# A minibinder for dephospho-CoA kinase

The target was dephospho-CoA kinase from Eubacterium.

Target sequence: MVIGLMGGVGSGKSTVLDYLEENYGAYIIQSDHVAKEIMTPGFKVFDKLSKAFPEVIENGKINSKKLASIVFNDKDKLDTLNSITHPGTIEEILNRIEQSNNSIIVVESALLLGSGLESHCDELWYVYCEHNERVNRLVENRGYSVEKSEEIISNQPSDEEYNHFADEFIDNTFSVEKTREQIDMILSNKEC

Starting binder sequence: EAETYEGRSSDGRNRYEKRIYEFDDGTAAVYLFFDENDELEDVLITLRDKNGKLKYEISLLED

Folding the sequences together gives this model.
Amino acid sequence: MVIGLMGGVGSGKSTVLDYLEENYGAYIIQSDHVAKEIMTPGFKVFDKLSKAFPEVIENGKINSKKLASIVFNDKDKLDTLNSITHPGTIEEILNRIEQSNNSIIVVESALLLGSGLESHCDELWYVYCEHNERVNRLVENRGYSVEKSEEIISNQPSDEEYNHFADEFIDNTFSVEKTREQIDMILSNKEC
Amino acid sequence: EAETYEGRSSDGRNRYEKRIYEFDDGTAAVYLFFDENDELEDVLITLRDKNGKLKYEISLLED
């Protein structure tokens, strides 16, 4: 069973992922981790980036600050970067799904909707957290300002958008125990 | 053509710069986030479709 786990930044998806991995043996694929990992030596994306941006390669690695400066100032180079990294991330996620032997696979992404990954998921689960609590968690756990937190949240799909497409809903506003109870209830109603 | 924006935290300790580039199929943006020492702490790249729906997001500096 492939679960697409959706939820905005600061919703606490890691609580759900950890529980599914530890208590249900789920194989976890986090899209933001994959996106960064494929930008390292040994991946096709790294090779493509090295060819497109030879000037950012230092000691066999991408200098991320130099890459950022280049694409901040150059529309065509930003387009080139996105055209390599976006499809490459999707391809790597799909490869990991295909190679997994686990009975439960979880693909986690705040941006799952519209990515093309949703058609490879058997179910879509939405992890909700009340807006003010999301901001509090981003400030406390990541050291963001309130303004940075609001800006990043505003970039992502609304609660209404997520909930419209979700097969299952998990409220992670409150305690870890209440979140785990919801996960157990959801899975007890399924035969996997 | 780029639209350029700046933001600052209410206490004045944090700021960001943002550029939005328009393409035929949507927009792409680059954020530069700076810490209270005015050092670059994160770079966020976003990709949106014509309806403004976020399609892709990557942080280049945050591990």

None of these binders was made or tested, so every structure and binding effect described here is a computed prediction.

## The binder's sheet near target Lys75, Leu78 and His86

Trial 1 made Glu22Lys/Phe23Met in the binder's second strand. Glu22 had hydrogen-bonded to target Lys75 through its backbone, and Phe23 had packed against target Lys75 and Asp79. The pair made for essentially unchanged predicted binding and was not kept. Lys22 preserved the backbone bond, which needs no particular side chain and may explain why reversing the charge was tolerated. Met23 covered the same patch and also reached target Leu78.

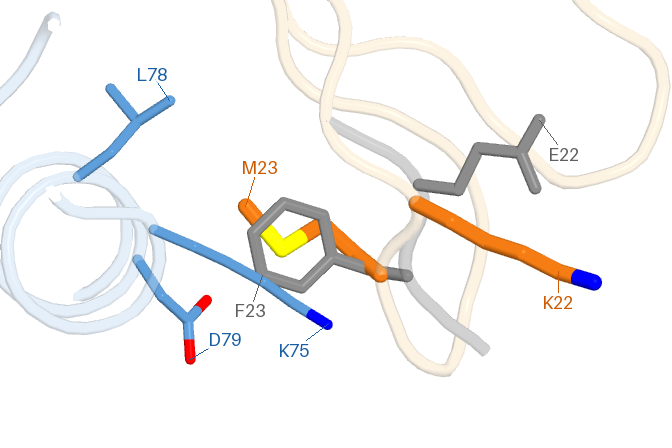
Glu22Lys/Phe23Met beside target Lys75, Leu78 and Asp79, with old side chains in gray, new ones in orange and target residues in blue. Each close-up shows one of several predicted models, with close polar atoms joined by dashes; some don't hold up in repeat predictions, and the text doesn't count them.

Trial 2 made Lys55Ile/Tyr56Phe in the fifth strand. Lys55 had only grazed target His86 and Leu111, while Tyr56 had rested on target Thr85 and His86 and hydrogen-bonded to Thr89. In the model, these mutations rendered the binder stickier, and the variant became the best design so far. Ile55 settled against target His86, and Phe56 packed on Thr85, His86 and Thr89. This surface may favor nonpolar side chains, which cost less to remove from water, though neither mutation could be credited alone.

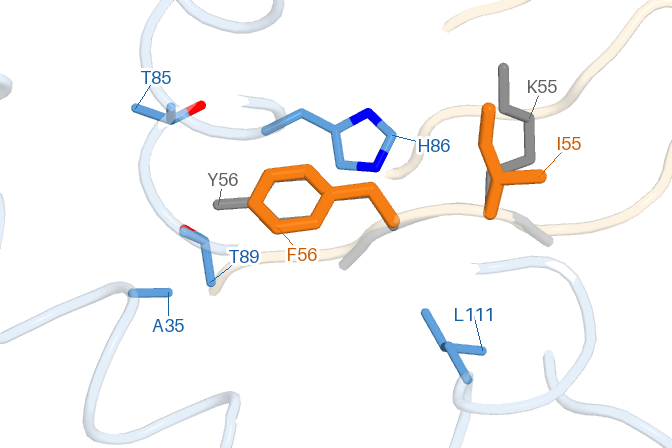
Lys55Ile/Tyr56Phe with target Ala35, Thr85, His86, Thr89 and Leu111.

Trial 3 made Ala28Ser in the third strand, where the alanine's methyl group had touched target Leu78. The variant's predicted binding fell far below that of the best design so far, and it was dropped. No reliable bound arrangement emerged, so its contacts could not be read. One possibility is that a hydroxyl pressed against a leucine gives up hydrogen bonds to water and gets nothing in return.

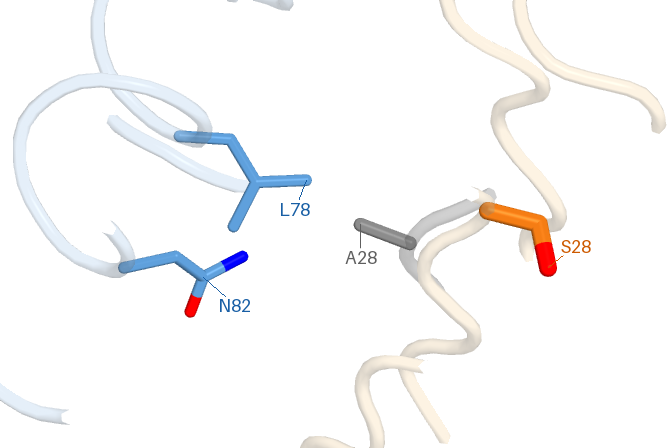
Ala28Ser, laid onto the earlier design's pose, near target Leu78 and Asn82.

## The contacts with target Lys148 and Phe72

Trial 4 made Glu22Asp/Asp42Lys. Glu22 had its backbone bond to target Lys75, and Asp42, in the fourth strand, had packed against target Lys148 and formed a salt bridge with it. Against the target, the pair made for a worse predicted binder and was set aside. Asp22 kept the backbone bond, but Lys42 found no lasting partner. Replacing an attraction with a positive charge near Lys148 was the likelier cause, although it was not tested separately.

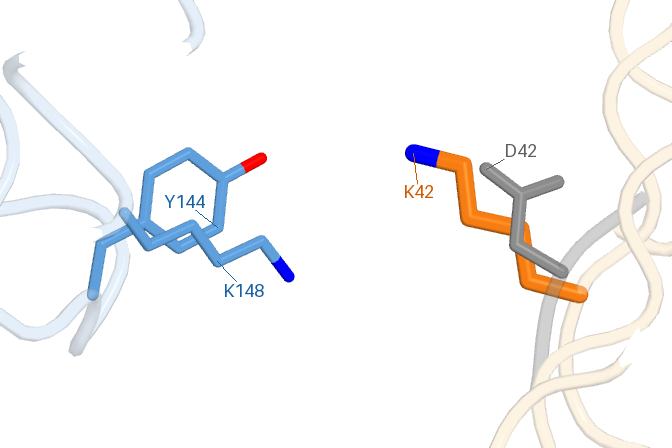
Asp42Lys near target Tyr144 and Lys148.

Trial 5 made Phe33Lys/Leu40Phe. Phe33, in the third strand, had lain against target Lys148, while Leu40, in a loop, had just brushed target Lys65. The mutations left the modelled binder far less sticky and were discarded. Phe40 packed against Lys65, but Lys33 made no stable contact, and binder Tyr16 lost its hold on target Glu151. An aromatic ring can cover a lysine's hydrocarbon stem, whereas another lysine tends to repel it. That may explain the loss, but the bulkier Phe40 could also have contributed.

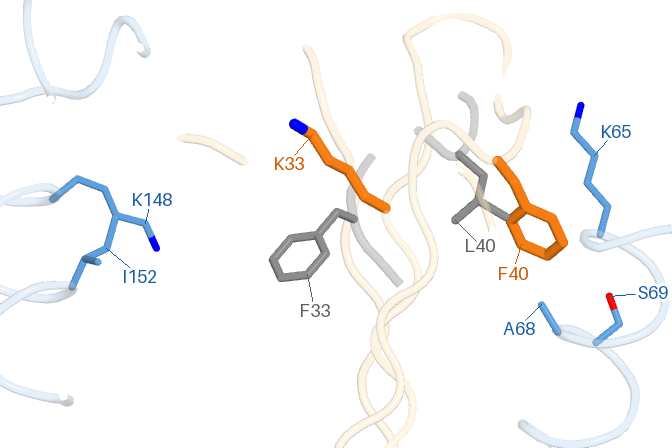
Phe33Lys/Leu40Phe with target Lys65, Ala68, Ser69, Lys148 and Ile152.

Trial 6 made Ser10Ala/Arg19Phe. Ser10, in a loop, had no consistent contact in the best design so far. Arg19, in the second strand, had packed on target Phe72 and hydrogen-bonded to its backbone and to target Asn73. The variant's predicted binding paralleled that of the best design so far, so it was not adopted. Ala10 stayed uninvolved, and Phe19 kept the packing without the hydrogen bonds. Contact between the aromatic rings may have made up for them.

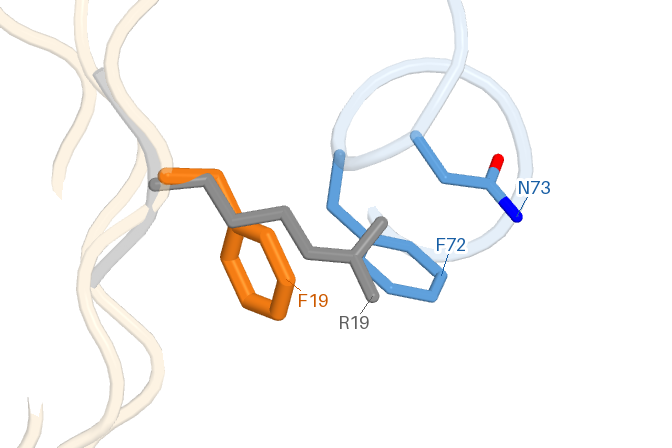
Arg19Phe beside target Phe72 and Asn73.

## The fifth strand, its loops and the third strand

Trial 7 made Leu54Pro in the loop leading into the fifth strand, where the leucine had touched target Leu111, Asn155 and Gln156. The mutation made for a better predicted binder and was carried forward in the new best design so far. Pro54 retained the contacts with Leu111 and Asn155. Next door, binder Lys53 exchanged a hydrogen bond to the backbone of target Leu113 for a salt bridge with target Glu161, and binder Leu47 gained contact with target Asn82. Proline restricts the backbone, so it may have held the loop in a shape suited to binding.

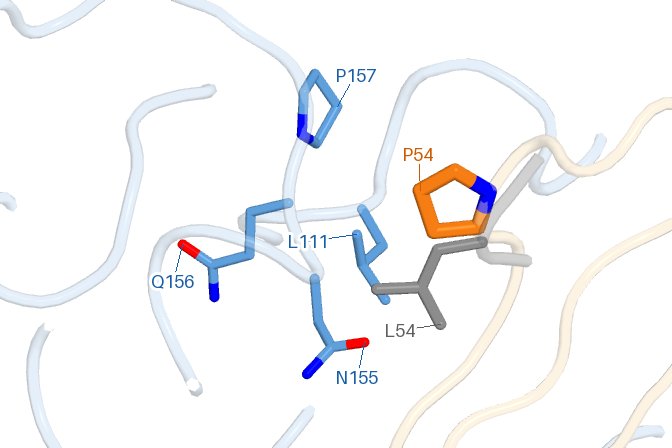
Leu54Pro with target Leu111, Asn155, Gln156 and Pro157.

Trial 8 made Glu57Gln in the fifth strand, where the glutamate had leaned on target Leu111. In the model, the binder was no more or less sticky, and Glu57 stayed. Gln57 made the same contact, and binder Arg48 gained a hydrogen bond to the backbone of target Ser154. The two side chains are nearly the same shape, which suggests that the charge mattered little in this setting.

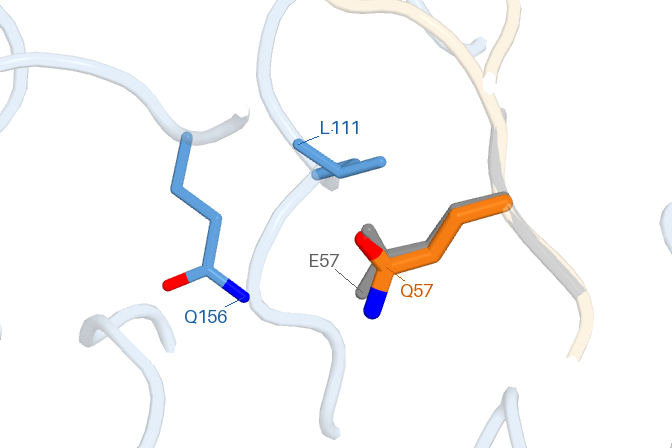
Glu57Gln beside target Leu111 and Gln156.

Trial 9 made Ala28Ser/Ile58Leu. Ala28 had sat against target Leu78, and Ile58, in the fifth strand, against target Ala35. The variant's predicted binding greatly underperformed the best design so far, and it was dropped. Leu58 reached target Met39, Leu81 and Thr85 instead, while Ser28 held no steady contact and binder Val30 lost target Phe72 and Leu78. Since Ala28Ser had done comparable harm alone, the serine probably disturbed this hydrophobic patch, and the effect of Leu58 remained unknown.

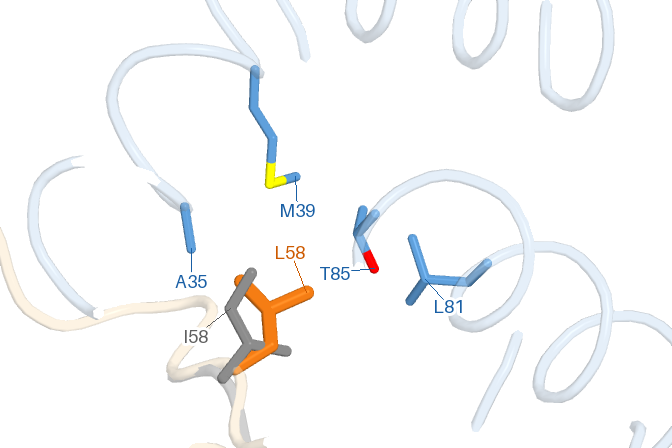
Ile58Leu with target Ala35, Met39, Leu81 and Thr85.

Trial 10 made Leu61Phe in the binder's final loop, where the leucine had packed against target Ser64 and Lys65. The mutation made for about the same predicted binding and was not kept. Phe61 touched the same residues and nothing new, so the larger ring apparently had room but little extra surface to cover.

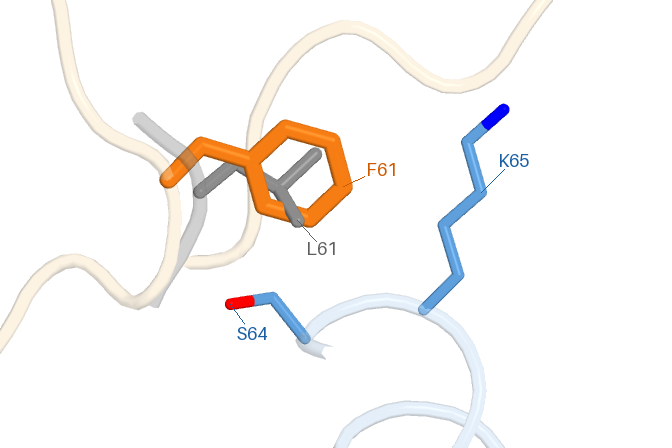
Leu61Phe beside target Ser64 and Lys65.

Trial 11 made Tyr31Ile/Glu57Gln. Tyr31, in the third strand, had both packed against and hydrogen-bonded to target Glu151 and Asn155, and Glu57 had touched target Leu111. The pair rendered the modelled binder less sticky and was set aside. Ile31 kept only the packing on Glu151, binder Tyr16 lost its hydrogen bond to that glutamate, and Gln57 scarcely reached the target. Because Glu57Gln had been neutral alone, the loss of the tyrosine's reach and hydroxyl was the likelier cause, though the mutations may have acted together.

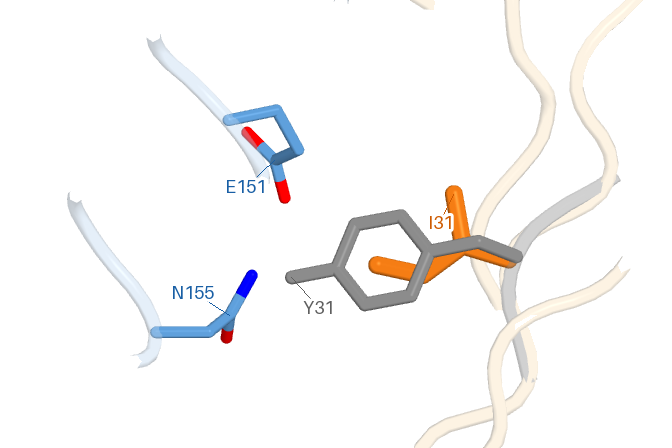
Tyr31Ile beside target Glu151 and Asn155.

Trial 12 made Ile55Tyr, replacing the isoleucine that rested on target His86. The variant's predicted binding roughly matched that of the best design so far, and Ile55 remained. Tyr55 also packed on His86, while binder Pro54 and Glu57 slipped away from target Asn155 and Leu111, respectively. Either a branched chain or a ring seemed able to cover the histidine.

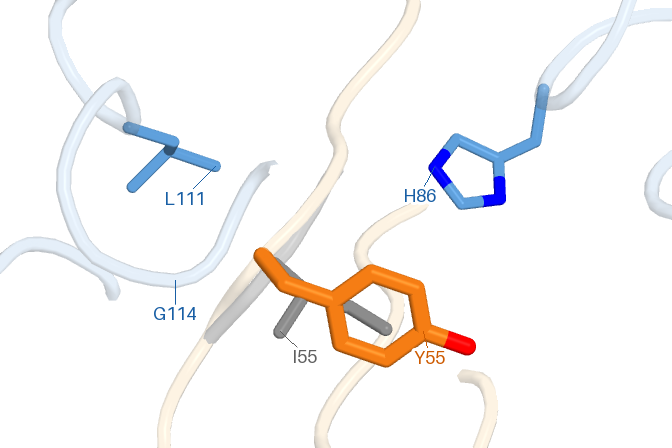
Ile55Tyr with target His86, Leu111 and Gly114.

Trial 13 made Phe56Lys, replacing the ring that lay across target Thr85, His86 and Thr89. Against the target, this made for a far worse predicted binder, which was discarded. Lys56 hydrogen-bonded to Thr85 and still touched His86, but it no longer covered Thr89, and binder Pro54 lost target Leu111. The new bond probably could not repay the cost of confining a flexible, charged chain where tyrosine and phenylalanine had both offered a broad, flat surface.

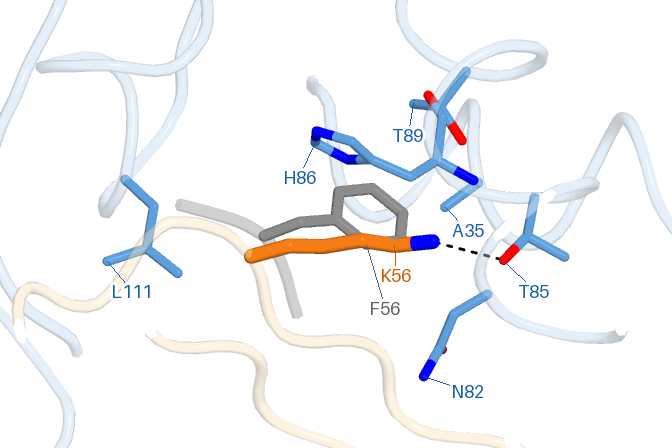
Phe56Lys with target Ala35, Asn82, Thr85, His86, Thr89 and Leu111.

## The second and fourth strands

Trial 14 made Tyr21Val in the second strand. The tyrosine had packed against target Phe72, Lys75 and Leu78 and hydrogen-bonded to the backbone of Phe72. In the model, the mutation left the binder less sticky, so it was not kept. Val21 still touched Lys75 and Leu78 but lost Phe72 entirely, and binder Arg19 lost its bond to target Asn73. Valine was probably too short to span this patch, and it had no hydroxyl to offer.

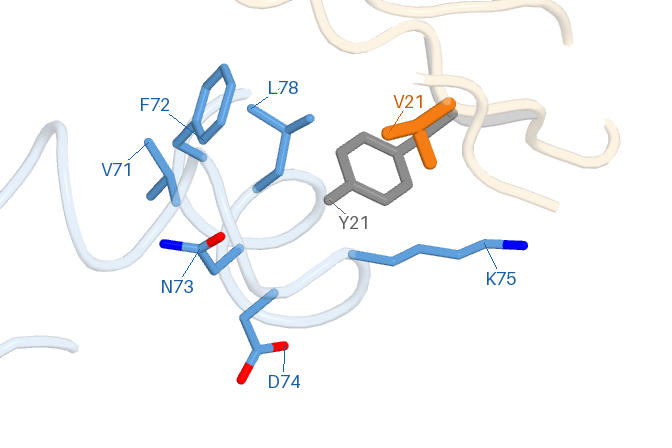
Tyr21Val with target Val71, Phe72, Asn73, Asp74, Lys75 and Leu78.

Trial 15 made Ile45Ala in the fourth strand, where the isoleucine had packed against target Leu78. The variant's predicted binding fell well short of the best design so far, a large loss, and it was dropped. Ala45 made only glancing contact with target Leu78 and Asn82, and binder Tyr21 stopped packing on target Phe72. The smaller side chain likely left a gap in the hydrophobic center and loosened the surrounding fit.

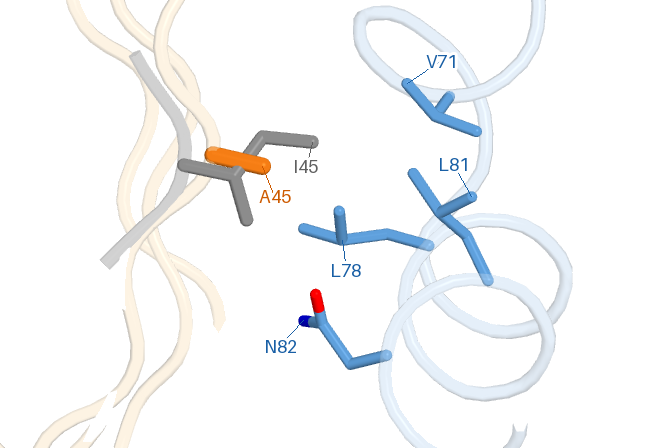
Ile45Ala with target Val71, Leu78, Leu81 and Asn82.

Trial 16 made Phe23Met/Glu57Gln. Phe23 had touched target Lys75 and Asp79, and Glu57 had touched target Leu111. Together the mutations made for a worse predicted binder and were set aside. Met23 kept those contacts and added target Leu78, and Gln57 still lay on Leu111, so the contacts did not explain the result. Each mutation had appeared in a neutral variant earlier, a reminder that tolerated changes may not stay harmless in a new combination.

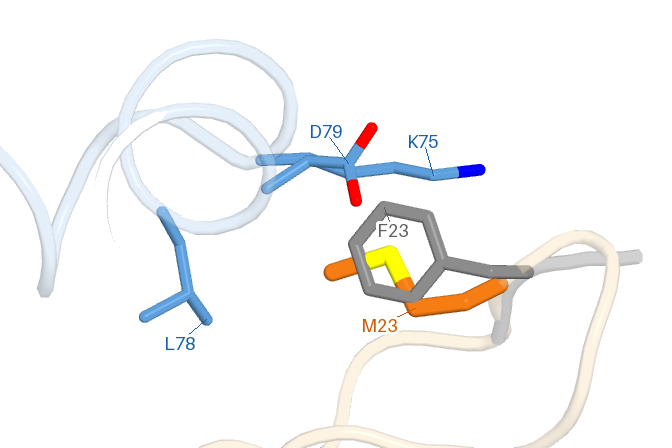
Phe23Met beside target Lys75, Leu78 and Asp79.

Trial 17 made Leu44Gly in the fourth strand, where the leucine had only skimmed target Ile152. The mutation rendered the modelled binder less sticky and was not adopted. Gly44 made no lasting contact, but so little had been lost directly that the cause may have lain within the binder. Glycine is flexible and forms strands poorly, and it could have unsettled the neighboring Val43 and Ile45.

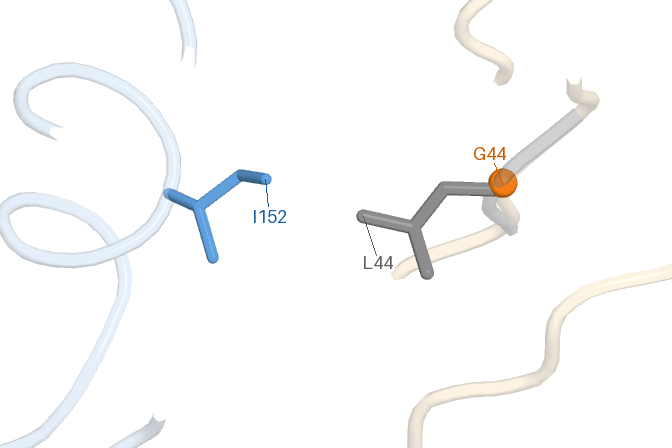
Leu44Gly near target Ile152.

## What the target favored

The best design overall came from trial 7 and carried Leu54Pro/Lys55Ile/Tyr56Phe. It was predicted to bind far better than the starting design, with a confidently modelled interface.

Final binder sequence: EAETYEGRSSDGRNRYEKRIYEFDDGTAAVYLFFDENDELEDVLITLRDKNGKPIFEISLLED

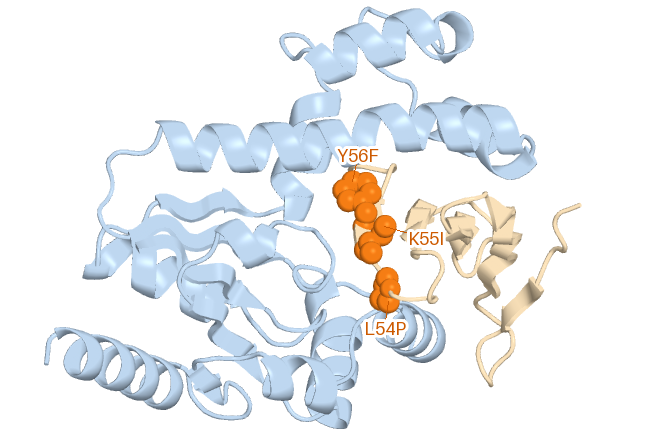
The final complex, with the target in pale blue, the binder in pale orange and the side chains that differ from the start as orange spheres.

The predictions favored a closely fitted nonpolar surface against target Phe72 and Leu78, with a small nonpolar residue at binder position 28, a bulky aliphatic one at 45 and a long-reaching tyrosine at 21. Over target Thr85, His86 and Thr89, they favored an aromatic ring at binder position 56, with isoleucine or tyrosine at 55 and proline in the loop at 54.

On the polar side, the evidence came from paired mutations and was less certain. It favored keeping binder Tyr31 against target Glu151 and Asn155, and binder Phe33 and the acidic Asp42 beside target Lys148. Binder positions 19 and 61 accepted phenylalanine without a predicted gain.

The changes to avoid, by these predictions, were serine at binder position 28, smaller side chains at 21 and 45, glycine at 44 and lysine at 56. Positive charges facing target Lys148 were probably unfavorable too, as was combining Met23 with Gln57.